# Nanobody edits against a DUF1508 protein

The target was a DUF1508 domain-containing protein from Chryseobacterium.

Target sequence: MKKLKFFYEPSEQQYYVLFQSPSKDLLFKVDQVNPTMISRVYENAMFISSHERAKIIEEMEIFAKEQFDKLNDSF

Starting nanobody, numbered sequentially along the chain: QVQLQESGGGLVQAGGSLRLSCAASGRGFKLIVAGWYRQAPGKERELVATIINESRTDYADSVRGRFTIARDNAKNTVYLQMNSLNPEDTAVYYCNAIVRYLPTKRFASYWGQGTQVTVSS

This is the structural model for those sequences.
Amino acid sequence: MKKLKFFYEPSEQQYYVLFQSPSKDLLFKVDQVNPTMISRVYENAMFISSHERAKIIEEMEIFAKEQFDKLNDSF
Amino acid sequence: QVQLQESGGGLVQAGGSLRLSCAASGRGFKLIVAGWYRQAPGKERELVATIINESRTDYADSVRGRFTIARDNAKNTVYLQMNSLNPEDTAVYYCNAIVRYLPTKRFASYWGQGTQVTVSS
């Protein structure tokens, strides 16, 4: 199962990035003006260190930018 | 507040099928991410299947091609169709959902209490 997912929620017209694993779920909004800016919406990450959390968020930021750039390249 | 109730578990012969349901009850919410987890005795809980919004799905490799997750938005219900069951699928199955409340637009997650699936050889 892939850990990183990028999706559009139509009823809020909002993009999200999701990190999903057996023990950790992080859901962040993606800023549509600056897709390198993501903000926490929901987090369930029991016993996660600050260092591990920072690494996961950095992965989510990189992935969100990559996915958002693909959207802009498709027109 | 949202409550999740699983149903559809039970005893089944190897090679058989079961359909699990997870009914989300409450007012003023939308299901955003839902998933089925399972935990066998002496093992860690694992994510089995997930559905994002209405159609984007992913599966654990051990169940891919045998299990199908789906949702019915009108009923706020998430399903797990389990085919070609084997004894290694024996576990308590849990539903989890991340919801967004309306009109506050706040997110929260909920777990069901679980339903036992037992696959006999």

All structures, and whether an edit raised, lowered or preserved binding, were computed rather than measured.

## Mutant 1: D58V/Y59W/S109T

Predicted effect on affinity, D58V/Y59W/S109T: strongly detrimental. Binder D58 in CDR2 had formed a salt bridge with target K5 and a hydrogen bond to the target K2 backbone, both impossible for a valine side chain. Its neighbour Y59 had grazed target M1, and CDR3 S109 had hydrogen-bonded to target Y42. The mutant could not be placed reliably.

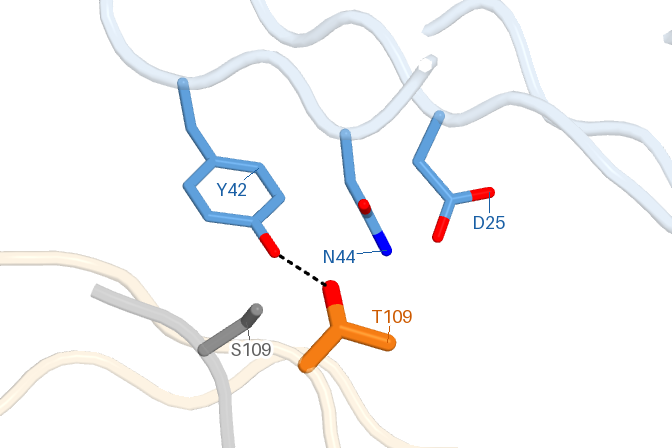
S109T near target D25, Y42 and N44, with the old side chain gray, the new one orange and target residues blue. Only one of the repeated predictions is pictured each time, with dashes for its possible hydrogen bonds; some don't hold up in repeat predictions, and the text doesn't count them.

## Mutant 2: I32L/N53I/F107Y

I32L/N53I/F107Y in the binder was expected to raise affinity, and became the incumbent. CDR3 Y107, with its added hydroxyl, hydrogen-bonded to target Y16. CDR1 L32 shifted its packing from target F7 and E9 to Y16, while CDR2 I53 covered that pair, giving up asparagine's bond to the target Y8 backbone. No edit could be credited alone.

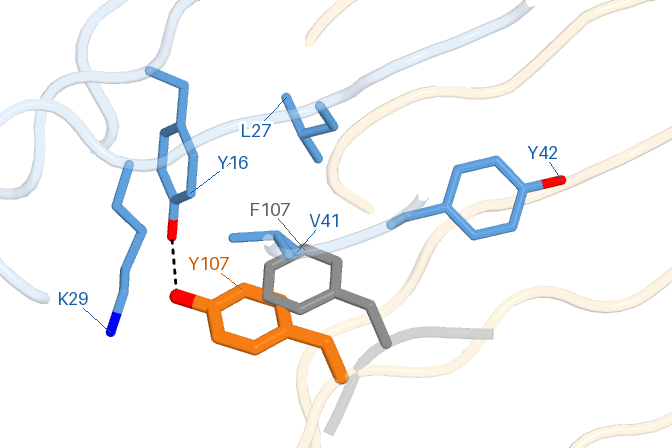
F107Y beside target Y16, L27, K29, V41 and Y42.

## Mutant 3: R56T/D58E/I98V

The computed binding change for R56T/D58E/I98V was a large decrease. In CDR2, the longer E58 kept the salt bridge to target K5 but lost the target K2 backbone bond, and T56 lost arginine's contacts. CDR3 V98 no longer reached target L27. Keeping the charge at 58 was not enough in this combination.

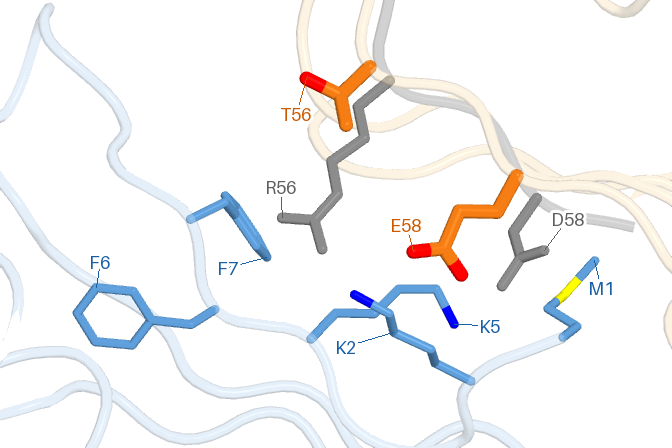
D58E and R56T near target M1, K2, K5, F6 and F7.

## Mutant 4: K30I/S55G/R56N

Once K30I/S55G/R56N was introduced, the modelled interaction persisted at similar strength, and the incumbent stayed. CDR1 I30 gave up a salt bridge to target E9, and CDR2 N56 a bond to the target F6 backbone; binder position 55 remained out of contact. Binder E54 picked up target F7 and Y8, possibly compensating.

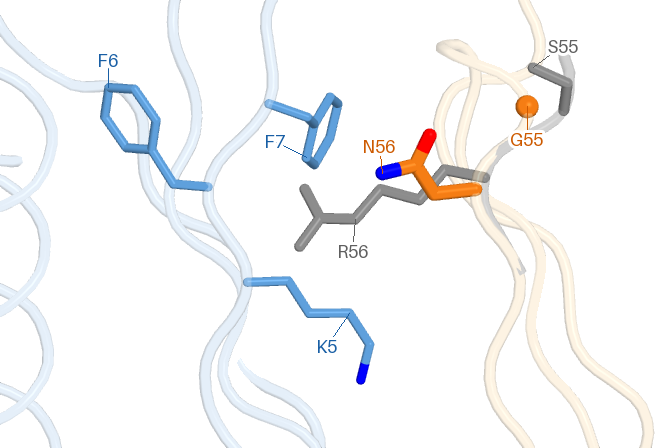
R56N and S55G near target K5, F6 and F7.

## Mutant 5: V33H/R56L/D58G

The V33H/R56L/D58G mutant was predicted to bind far more weakly than the incumbent, and yielded no dependable complex. Glycine removed the carboxylate at 58. Histidine put a larger, polar ring where CDR1 V33 had rested against target F7 and L18, plausibly a poor match for those hydrophobic residues.

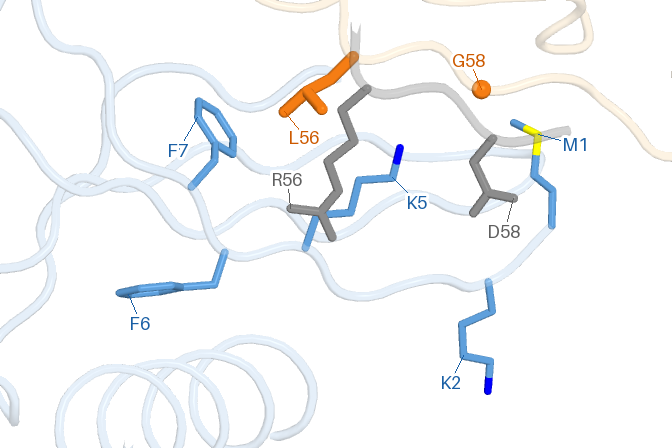
R56L and D58G near target M1, K2, K5, F6 and F7.

## Mutant 6: V33L/R56I/L102P

Effect on affinity, V33L/R56I/L102P: little or none expected. Binder L33 kept target L18 and exchanged target F7 for L27, so its surroundings stayed hydrophobic. Binder I56 only brushed target F7, and CDR3 position 102 stayed marginal to target E12. The edits were not kept.

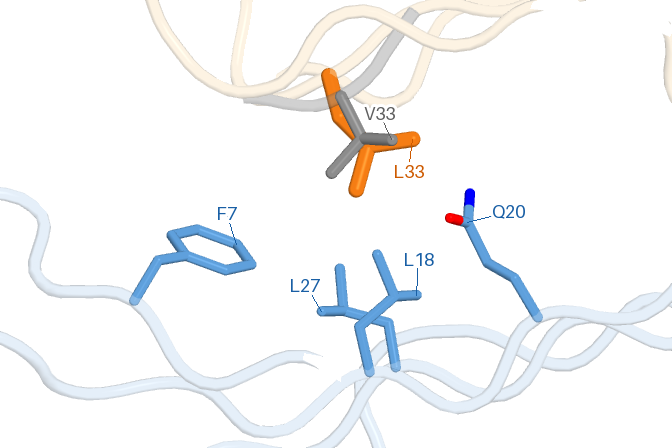
V33L beside target F7, L18, Q20 and L27.

## Mutant 7: S55G/R56N/I98L

S55G/R56N/I98L was expected to leave affinity roughly intact, and was not carried forward. Binder L98 reached both target L27 and Y42, as isoleucine had and the shorter valine had not. Binder G55 and N56 made no lasting contact, again suggesting that the arginine was dispensable.

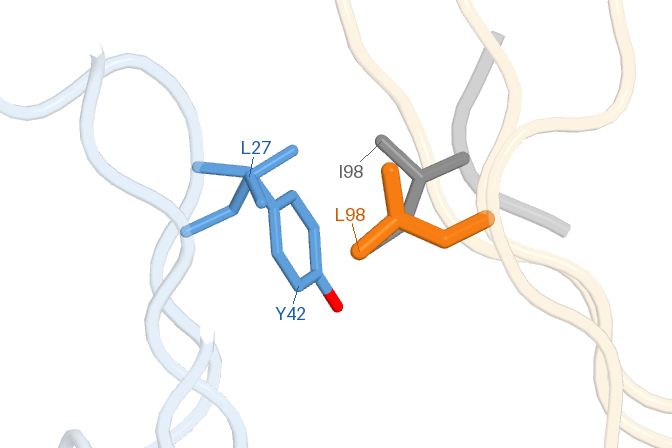
I98L beside target L27 and Y42.

## Mutant 8: T50Q/I52D/Y107L

For T50Q/I52D/Y107L, predicted binding fell steeply, with no trustworthy placement. In CDR2, T50 had hydrogen-bonded to target Q20, and I52 had lain against target K5, F7 and L18, a largely nonpolar setting where a carboxylate may have been costly. Binder L107 also lacked the hydroxyl for bonding to target Y16.

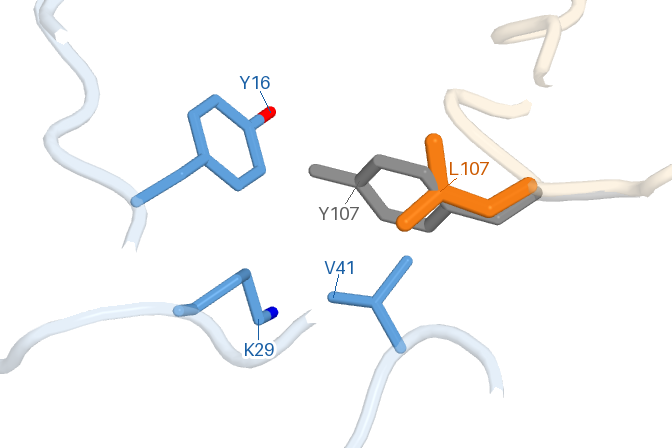
Y107L near target Y16, K29 and V41, with the mutant laid onto the earlier design's pose.

## Mutant 9: T50F/D58G/Y107F

With T50F/D58G/Y107F introduced, the modelled interaction weakened greatly, and the binder shifted. Binder F50 met target K5 instead of bonding to target Q20, G58 held no stable contact, and F107 touched target Y16 without a hydrogen bond. New framework contacts with target P22 apparently could not offset these polar losses.

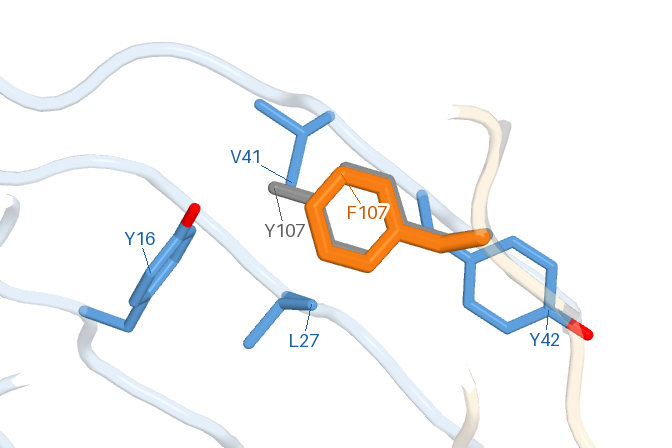
Y107F near target Y16, L27, V41 and Y42, with the old binder laid onto the new pose.

## Mutant 10: L32K/I52V/D58W

Computed binding of L32K/I52V/D58W was much weaker than the incumbent's. The edits put a charge where binder L32 had met target Y16, shortened the hydrophobic side chain at 52, and replaced the partner of target K5 with a bulky indole. Without a credible bound structure, the new contacts remained unknown.

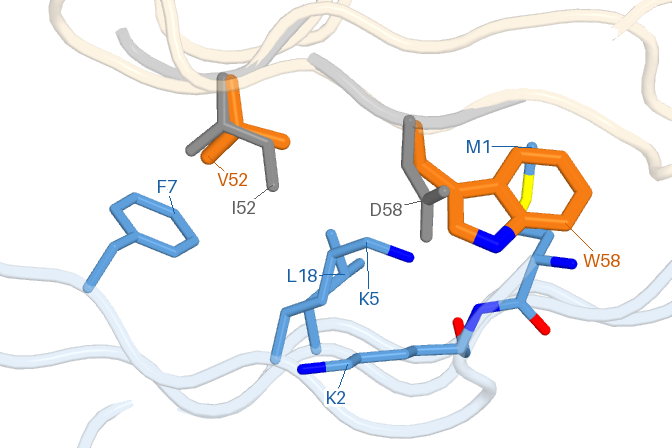
D58W and I52V near target M1, K2, K5, F7 and L18, with the mutant laid onto the earlier design's pose.

## Mutant 11: I52T/I53M/I98V

Predicted effect on affinity, I52T/I53M/I98V: severely detrimental. Binder T52 retained only target F7, binder M53 only target E9, and binder V98 lost target Y42 while scarcely reaching target L27. Binder D58 was unedited, so thinner hydrophobic packing seemed sufficient to cause a large loss.

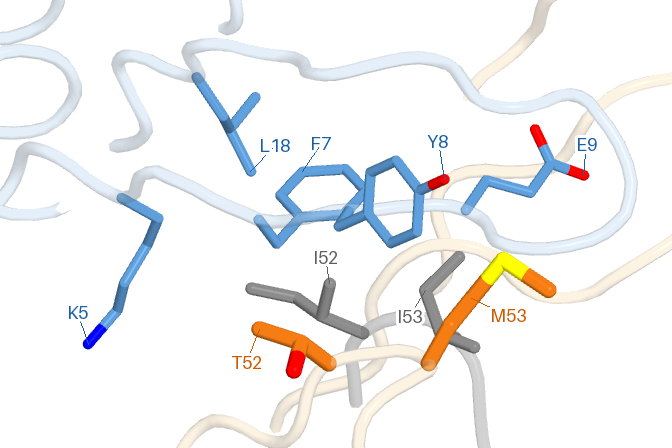
I53M and I52T near target K5, F7, Y8, E9 and L18.

## Mutant 12: Y59G/I98V/S109D

Y59G/I98V/S109D was expected to lower affinity sharply, and its placement was uncertain. Binder Y59 had shared a backbone hydrogen bond with target M1; glycine could still make one, but may have loosened the segment. The CDR3 edits shortened one partner of target Y42 and charged another.

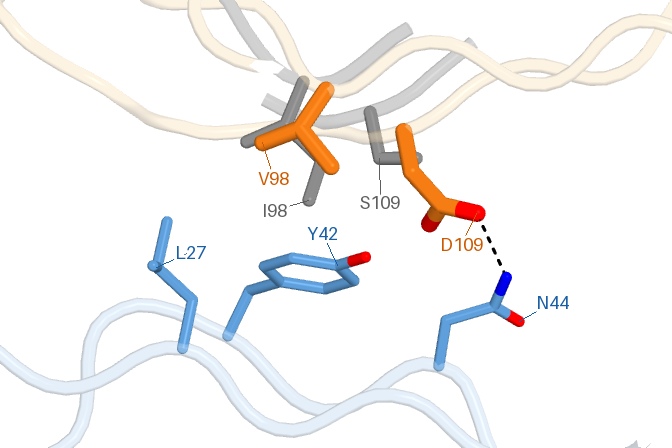
S109D and I98V near target L27, Y42 and N44.

## Mutant 13: I52F/Y107F/S109N

The computed binding change for I52F/Y107F/S109N was negligible, leaving the incumbent in place. Binder F52 still covered target K5 and F7, suggesting room for a larger hydrophobic residue. Binder F107 and N109 lost their hydrogen bonds to target Y16 and Y42 but kept the packing, which may have mattered more.

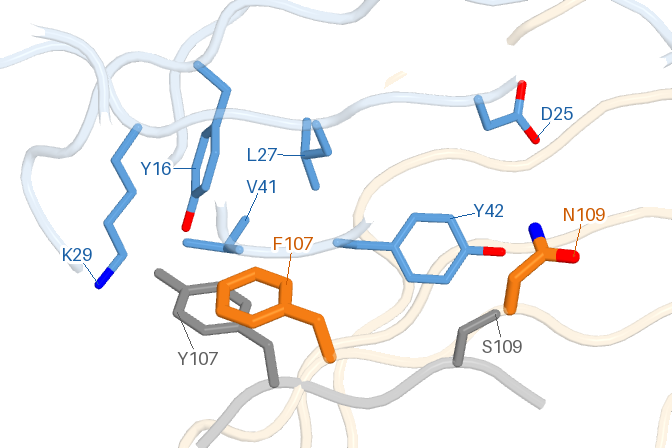
Y107F and S109N near target Y16, L27, K29, V41 and Y42.

## Mutant 14: V33T/D58A/Y59N

Once V33T/D58A/Y59N was introduced, the predicted interaction weakened drastically, and no convincing complex emerged. Alanine could not reproduce aspartate's bonds to target K2 and K5. The binder also lost a ring at 59 and gained a hydroxyl where valine had faced target F7 and L18.

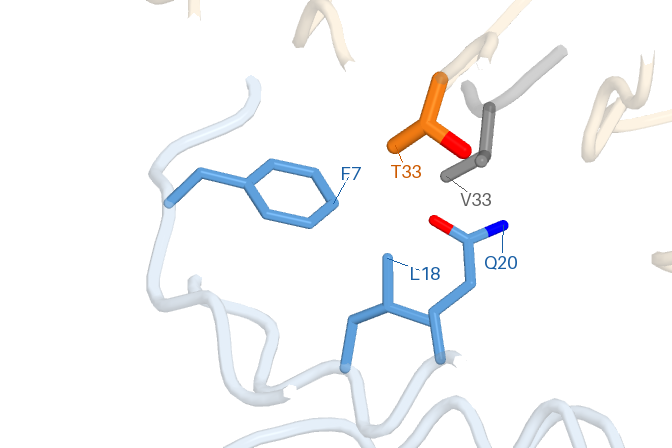
V33T near target F7, L18 and Q20.

## Mutant 15: K30I/I98L/A108E

The K30I/I98L/A108E mutant was predicted to bind more strongly than the incumbent, and replaced it. Binder I30 lost lysine's salt bridge but packed against target E9 and E12, while binder L98 kept target L27 and Y42. CDR3 E108, like alanine, made no persistent contact. K30I and I98L had each appeared in neutral mutants, and the contacts did not clearly explain the gain.

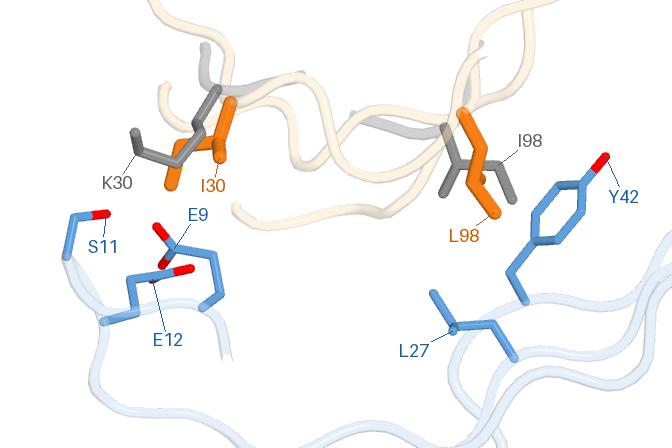
I98L and K30I near target E9, S11, E12, L27 and Y42.

## Mutant 16: E54D/S55G/R56N

Predicted effect on affinity, E54D/S55G/R56N: beneficial, making this the incumbent. CDR2 D54 settled against target F7, where glutamate had made no steady contact. Binder N56 only skimmed target K5, and G55 stayed clear, perhaps easing the turn. S55G/R56N had featured in two neutral mutants, but the differing backgrounds prevented crediting E54D alone.

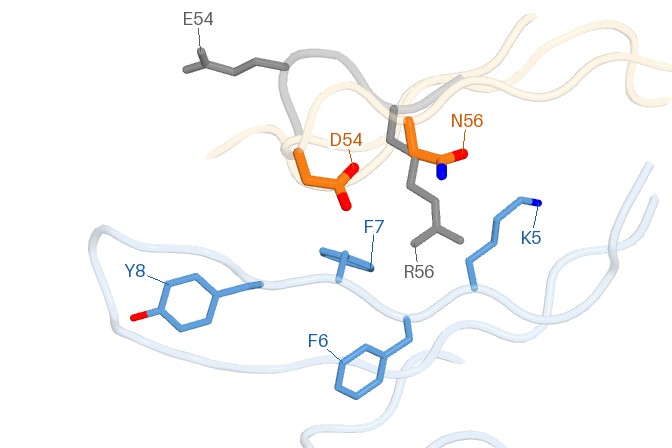
R56N and E54D near target K5, F6, F7 and Y8.

## Mutant 17: I53N/D58R/Y59F

I53N/D58R/Y59F was expected to lower affinity greatly. Binder R58 left target M1, K2 and K5 for K3, Q20 and S21, consistent with repulsion from the former salt-bridge partner. Binder N53 kept target F7 but lost target E9, and binder F59 lost a faint contact with target M1.

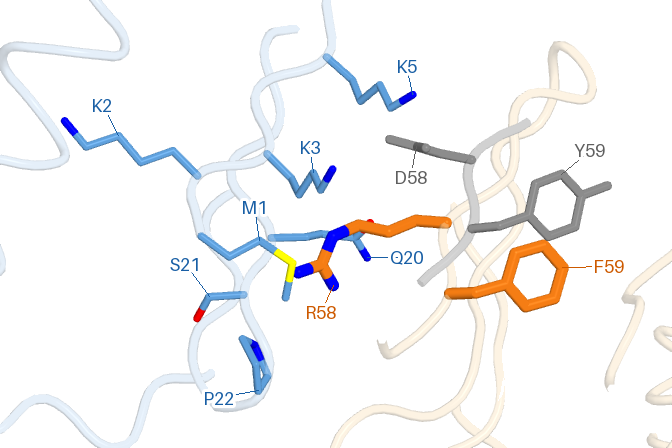
D58R and Y59F near target M1, K2, K3, K5, Q20 and S21.

## Mutant 18: V33S/R100N/S109V

For V33S/R100N/S109V, the computed binding change was a large decrease. CDR3 N100 lost arginine's salt bridge to target E12, and the small binder S33 lost valine's packing against target F7 and L18. Binder V109 still met target Y42. A new bridge from binder K105 to target E12 apparently did not compensate.

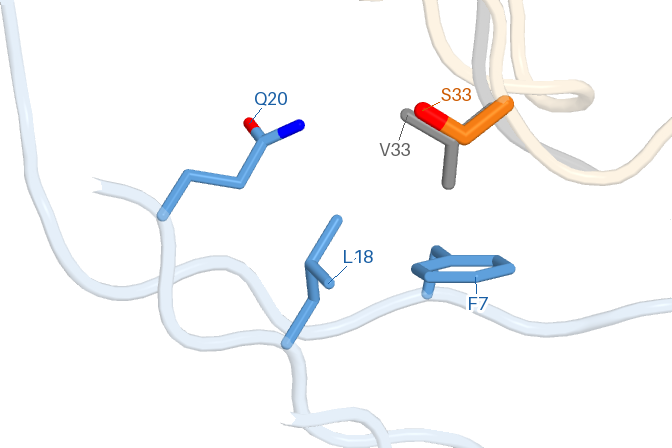
V33S near target F7, L18 and Q20.

## The resulting design

Mutant 16 was the best overall, carrying I32L/N53I/F107Y, K30I/I98L/A108E and E54D/S55G/R56N. It was predicted to bind far better than the start, with a confidently modelled interface.

Final sequence: QVQLQESGGGLVQAGGSLRLSCAASGRGFILLVAGWYRQAPGKERELVATIIIDGNTDYADSVRGRFTIARDNAKNTVYLQMNSLNPEDTAVYYCNALVRYLPTKRYESYWGQGTQVTVSS

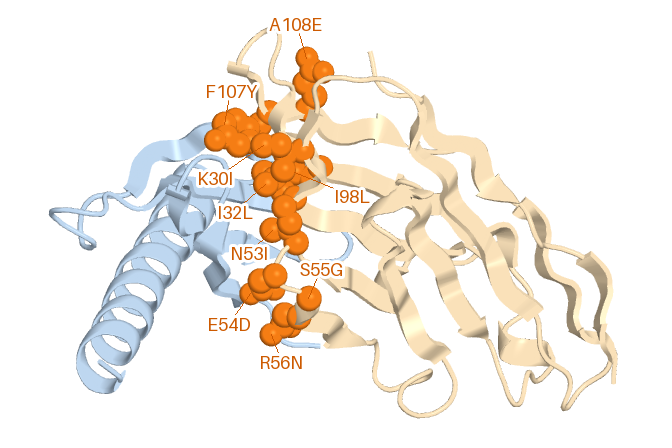
The whole final complex, with the target pale blue, the binder pale orange and side chains that differ from the start as orange spheres.

## What this target wants from a binder

Because edits came in groups, these preferences were inferred. The predictions most consistently favored aspartate at binder 58, bonding to target K5 and the K2 backbone. Every mutant that replaced it, even with glutamate, fared far worse.

They also favored hydrophobic binder side chains over the target's strands: valine or leucine at 33 against L18, isoleucine or phenylalanine at 52 against F7, isoleucine or leucine at 98 against L27 and Y42, and an aromatic ring at 107 against Y16 and V41. The best design also had aliphatic residues at 30, 32 and 53 around target E9, with binder T50 bonded to target Q20 and binder R100 paired with target E12. Binder positions 55 and 56 tolerated change.

The predictions argued against replacing binder D58, shortening 98 to valine, putting polar residues at 33 or 52, or removing the polar contacts at 50 and 100.